Q: What surface does this minibinder cover?

A: A patch of loops and neighboring helices on the class B acid phosphatase of Haemophilus influenzae, where aromatic and aliphatic side chains lie among polar groups.

Q: The target sequence is: GKTEPYTQSGTNAREMLQEQAIHWISVDQIKQSLEGKAPINVSFDIDDTVMLFSSPCFYHGQQKFSPGKHDYLKNQDFWNEVNAGCDKYSIPKQIAIDLINMHQARGDQVYFFTGRTAGKVDGVTPILEKTFNIKNMHPVEFMGSRERTTKYNKTPAIISHKVSIHYGDSDDDVLAAKEAGVRGIRLMRAANSTYQPMPTLGGYGEEVLINSSY
The starting binder is: MSVEEFKKKIKKFFDEIEKNIDKFTPEDVAELIQDFQPDNAEEFLLLSDEDFEEFREKAQEVIREAIKEAEKK

This is the structural model for those sequences.
């Protein structure tokens, strides 16, 4: 069923009342901004960024390990289970397919940095490689298993891989890009995402990818 | 419910969306699909990998249909 408030795509009364101009950007505008430049490295978050958050394993795992709560996110058995193959049930966003295809056509290298904790088996990397037809696939980097050395988890990976653009849905993605001194582009969550609170689009002056909730 | 009954429920779900495709934004369709999975999480875990791949492919197809409809407007 619907959750409240149910609003039109990408806009609600709060966003309108803020009067803040959102810097909307399209895949074509990103492509244009890179025209004539040498290939770059780009990085993506996974959940709510390139995949609709829809894997039944996540919902089942929440009920199994911490019904109605978030303690499952700290449970290693949960991550061992989810990362072993559950992403095969996730539905890729059409916008992510278009965006990754555009970057790969340029010869750009694609990286994935997730806040997830690593499991015993990395079943995530092969699923992403197949789903998005990634050339020269780099293993997914799981920030949840790493010692935090910066204010935002993903900052060291962005820096070490010399990423020019980081894409993500969360405030942490945008802020990690800012901390690293690189371009951060926000993707929208679907309005019924279970990952709350919903971020304020453009709240850090970041570019927001239009039509990116799907 | 049985796997066969669930597969019929899936077919009915997508048929209803497609029947009304001109009334949905692509965002609406994505939201419907995202609600459908947690509403039926236990049943989804009974599907074979092949049956779920069929669900995944159909979901992408219907979202693309909604995008095409939106572009006509």
How are changes to the binder judged?

A: Each trial is compared with the best design so far. Every structure, gain, loss and tie is computed rather than measured.

Q: Is the R56K variant worse at binding than the starting design?

A: No, it is predicted to be equivalent, and is not kept. In binder helix 3, arginine hydrogen-bonds to the target's Thr131 and Ser90 backbone. Lysine gives up Thr131 but adds the backbone of target Lys88, apparently an even trade.

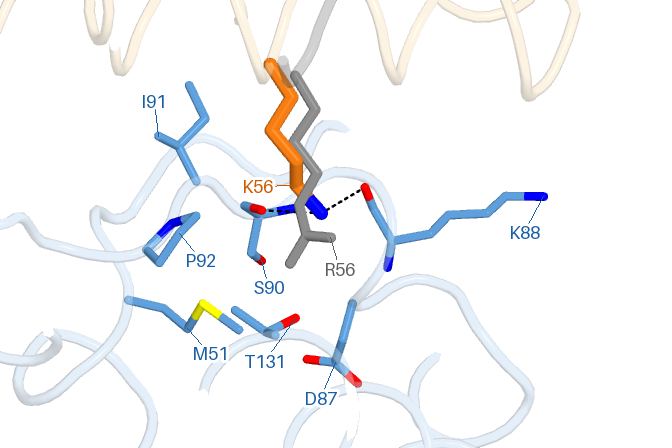
R56K near target Lys88, Ser90 and Thr131, with the old side chain gray, the new one orange and target residues blue. Here and below, any dashes link polar atoms that lie close in one sampled model; some don't hold up in repeat predictions, and the text doesn't count them.

Q: Does F36M improve the fit with the target?

A: Yes, predicted binding improves, and the change is kept. Neither side chain at this helix 2 position steadily touches the target. Binder Leu45 gains contact with target Pro56, so the benefit may be indirect.

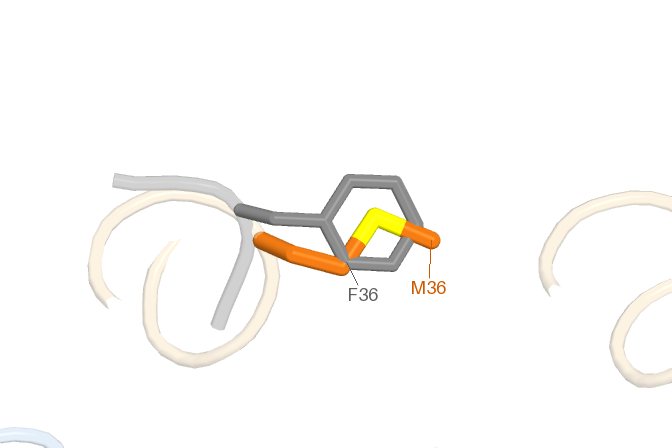
F36M, with no target residue close enough to be drawn.

Q: Do A41M and E42H together raise affinity?

A: No, they reduce predicted affinity. In helix 2, methionine keeps alanine's contact with target Pro56 and adds His60, while histidine loses glutamate's faint touch there. Binder Phe44 and Leu45 both leave Pro56. Crowding is possible, but neither change can be blamed alone.

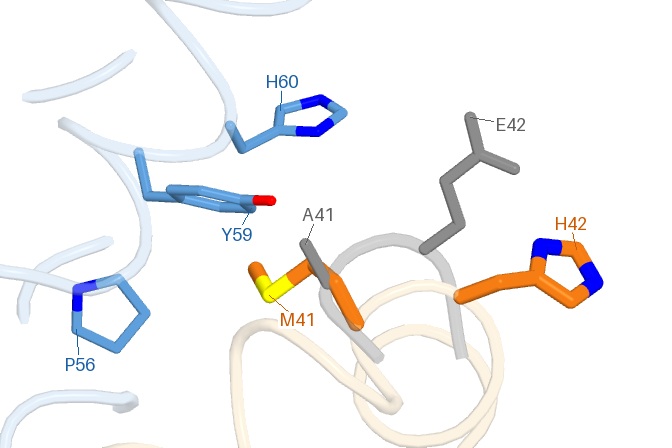
A41M and E42H near target Pro56, Tyr59 and His60.

Q: Is A59S worse at binding than the best design so far?

A: Yes, it is predicted to be worse. This helix 3 alanine only grazes target Ile91, whereas serine rests against it. Placing a hydroxyl against hydrocarbon may cost more than the contact returns.

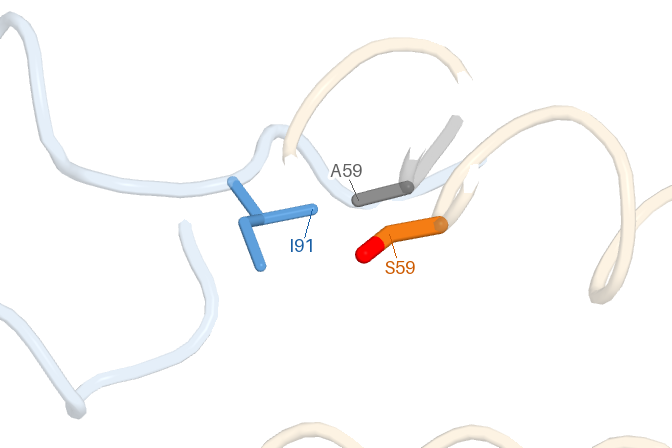
A59S beside target Ile91.

Q: Does R56E improve complementarity?

A: No, modelled binding becomes far worse. Arginine's hydrogen bonds to target Ser90 and Thr131 vanish, and glutamate hardly reaches the loop. A negative charge probably suits backbone carbonyls poorly, unlike arginine or lysine.

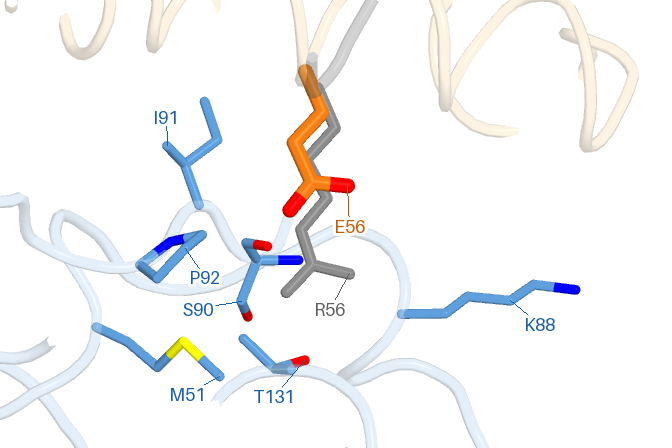
R56E near target Ser90, Pro92 and Thr131.

Q: Is Q34A a gain-of-affinity substitution?

A: No, computed affinity falls. This helix 2 glutamine lies against target Leu52 and Asn192, while alanine touches Phe53 instead. A methyl group seems too short to span the original pair.

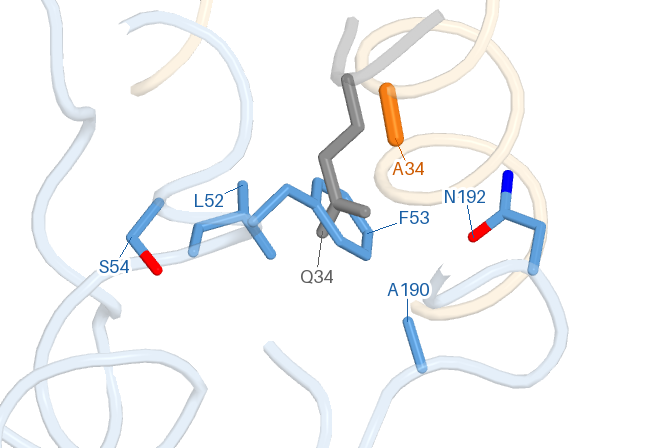
Q34A near target Leu52, Phe53 and Asn192.

Q: Does the D28E variant bind less well?

A: No, it is predicted to be equivalent, so aspartate stays. Neither acid makes a lasting target contact from this spot in helix 2, which may explain the tolerance.

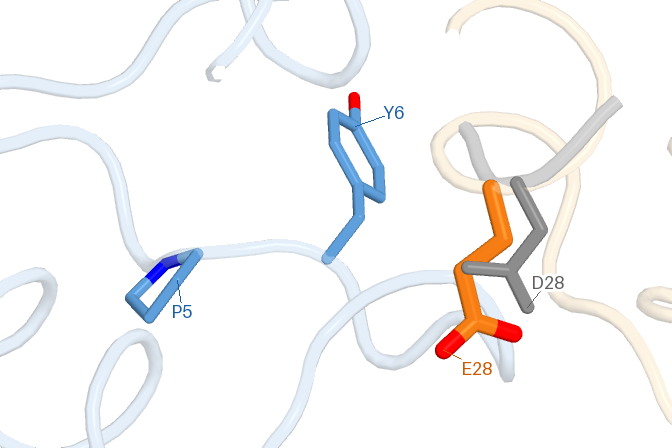
D28E with target Pro5 and Tyr6.

Q: Do R56K and Q60L together improve the fit?

A: Yes, predicted binding improves, and both are kept. Lysine lies against target Ile91 and Pro92 without arginine's hydrogen bonds. One turn along helix 3, leucine retains glutamine's contact with target Pro92 and adds Ile97. Since R56K alone is neutral in the starting design, leucine's nonpolar packing is the likelier source of the gain.

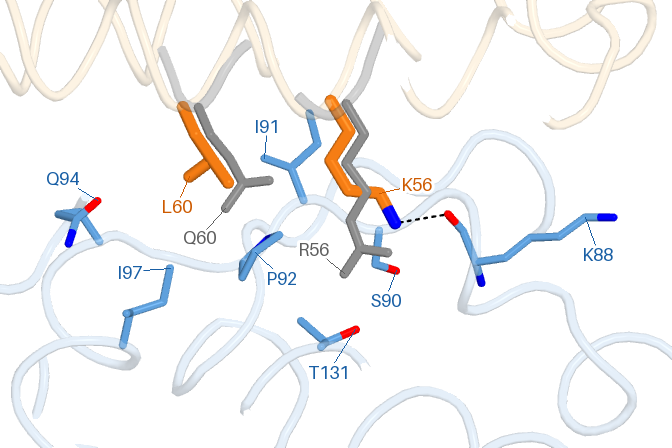
R56K and Q60L near target Ile91, Pro92 and Ile97.

Q: Does R64Q increase affinity?

A: No, it lowers predicted affinity. Both residues touch and hydrogen-bond to target Gln94 from helix 3, so the local contacts do not explain the loss.

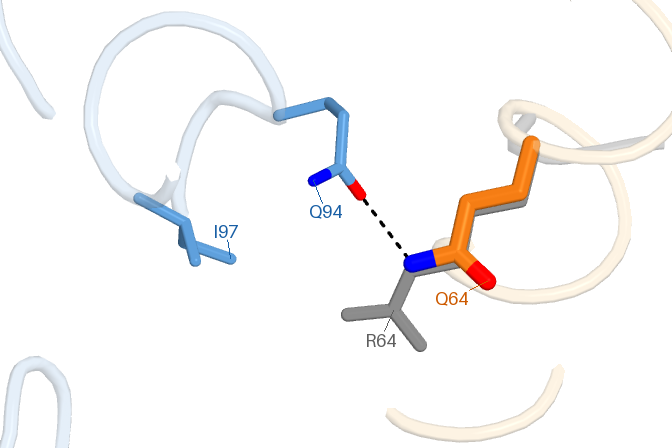
R64Q near target Gln94 and Ile97.

Q: Is the variant with P26V and Q34W a weaker binder?

A: Yes, it is expected to be weaker. In helix 2, valine touches target Tyr214 as proline does. Tryptophan keeps target Leu52 and Asn192, drops Ser54, reaches Tyr214, and hydrogen-bonds to the Ser213 backbone. Meanwhile binder Leu60 leaves target Pro92, so the new contacts may come at the expense of packing elsewhere. The two changes cannot be separated here.

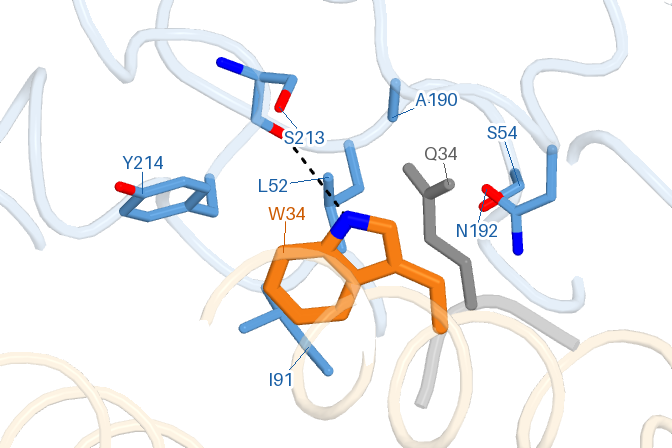
Q34W near target Leu52, Asn192, Ser213 and Tyr214.

Q: Do A30S and Q34T improve complementarity?

A: No, modelled binding is about unchanged, and neither is kept. In helix 2, serine loosens alanine's contact with target Tyr214. Threonine still touches target Leu52 and hydrogen-bonds to Asn192, perhaps covering much of glutamine's role.

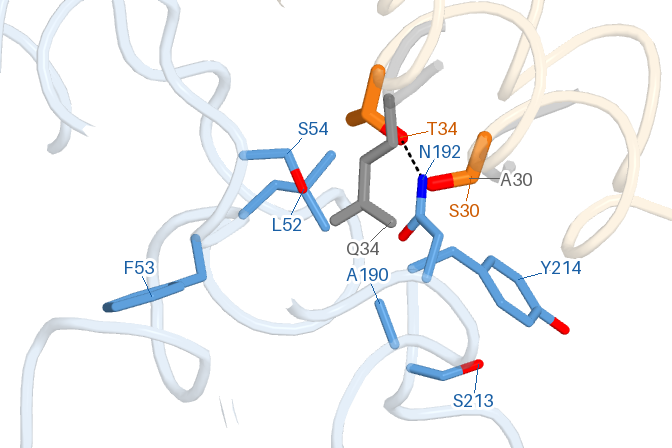
A30S and Q34T near target Leu52, Asn192 and Tyr214.

Q: Do P26K and Q34Y bring a gain in affinity?

A: No, predicted affinity holds level, and both are set aside. Lysine keeps proline's contact with target Tyr214 and adds a hydrogen bond to Asn211. Tyrosine retains target Leu52, leaves Ser54, and meets Ala190 and Tyr214. New contacts alone do not make a better design.

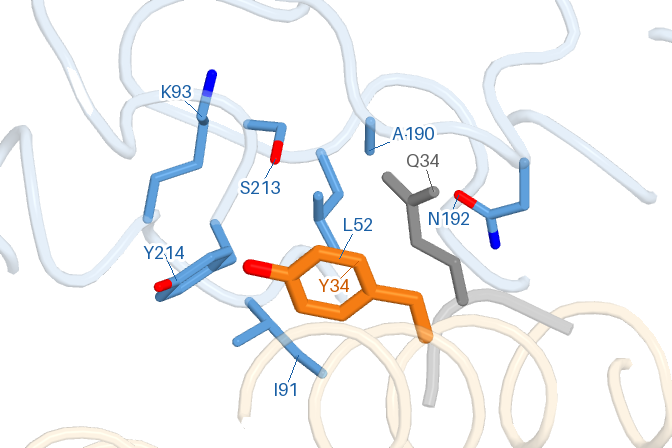
Q34Y near target Leu52, Ala190 and Tyr214.

Q: Is P38I worse at binding than the best design so far?

A: No, it is computed to be equivalent, so proline stays. This helix 2 position swaps target Tyr59 for Phe53, while binder Ala41 and Phe44 leave target Pro56. The gains and losses may cancel.

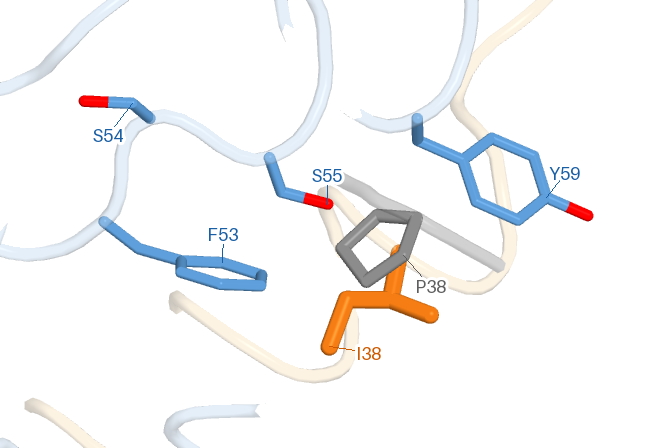
P38I near target Phe53 and Tyr59.

Q: Do Q34L and A41W make the surfaces match better?

A: No, predicted binding is much the same, and neither is adopted. Leucine holds target Leu52 and Asn192, trading Ser54 for Phe53. Tryptophan extends beyond alanine's contact with target Pro56 to Tyr89 and His60, hydrogen-bonding to the latter. Binder Phe44 and Leu45 lose contacts on that same patch, possibly offsetting this.

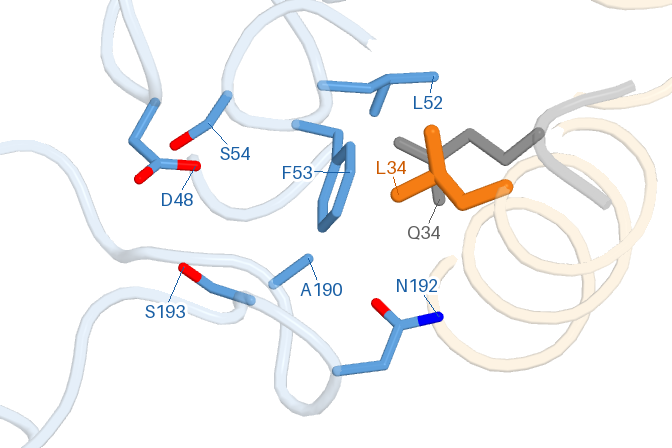
Q34L near target Leu52, Phe53 and Asn192.

Q: Is P38Q a gain-of-affinity substitution?

A: Yes, predicted affinity improves, and the change is kept. Proline's packing against target Tyr59 gives way to a hydrogen bond with the Phe53 backbone. Neither proline's nor isoleucine's side chain can form that bond, which plausibly explains the advantage.

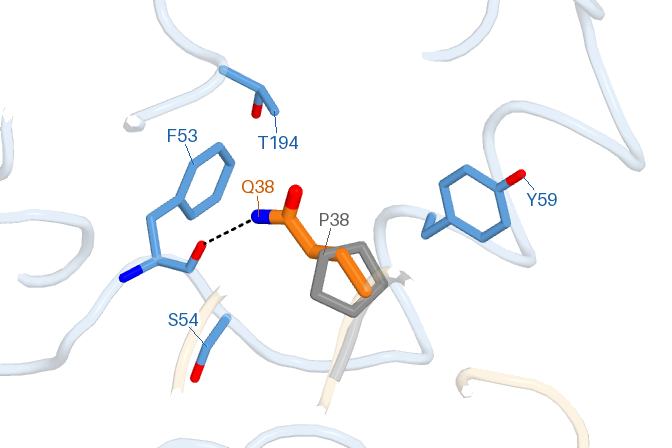
P38Q near target Phe53, Ser54 and Tyr59.

Q: Is the variant with Q37L and K72A worse at binding?

A: No, it is predicted to be equivalent, and is not kept. In helix 2, leucine replaces glutamine's hydrogen bonds to target Ser54 and the Tyr89 backbone with packing against Ser54 and Pro56. Binder Gln34 and Gln38 pick up bonds to Ser54, perhaps compensating. Position 72, in helix 3, has no stable target contact either way.

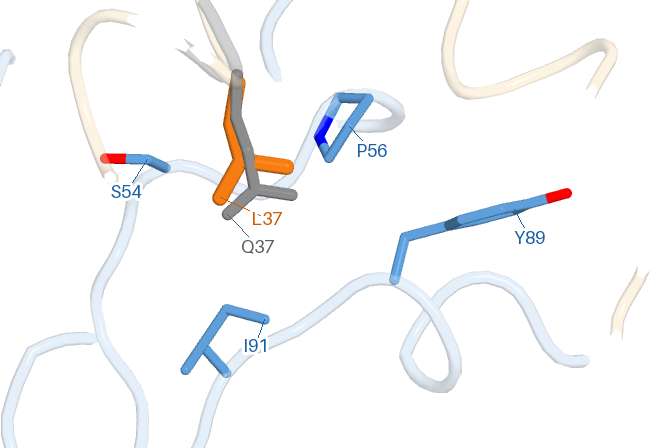
Q37L near target Ser54, Pro56 and Tyr89.

Q: Which design is best overall?

A: The one carrying F36M, P38Q, R56K and Q60L. It is predicted to be far better than the start, with a confidently modelled interface.
Its sequence is: MSVEEFKKKIKKFFDEIEKNIDKFTPEDVAELIQDMQQDNAEEFLLLSDEDFEEFKEKALEVIREAIKEAEKK

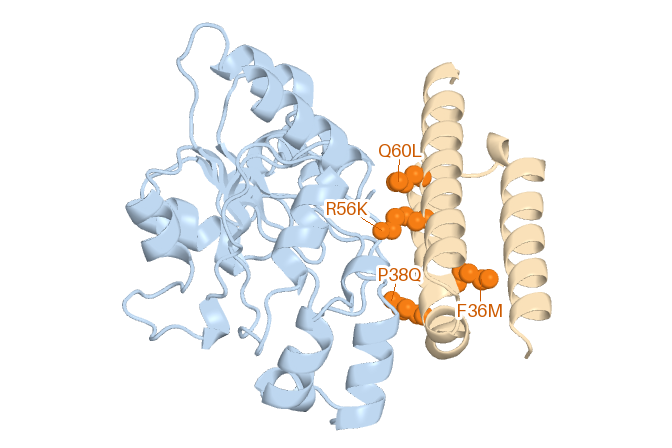
The final complex, with the target pale blue, the binder pale orange and the changed side chains as orange spheres.

Q: What does this target want from a binder?

A: Along helix 2, the predictions favor glutamine at 38 to bond with the target's Phe53 backbone, and a side chain at 34 that reaches target Leu52 and Asn192. Glutamine serves there, while threonine, leucine and tyrosine are tolerated in paired changes. Binder Ala41 and Leu45 cover the patch around target Pro56, and methionine is preferred to phenylalanine at 36.

Along helix 3, they favor a positive residue at 56 beside the target's Ser90 loop, probably leucine at 60 against target Pro92, and arginine over glutamine at 64. They disfavor glutamate at 56 most strongly, along with serine at 59, alanine at 34, and the bulkier pairs A41M with E42H and P26V with Q34W.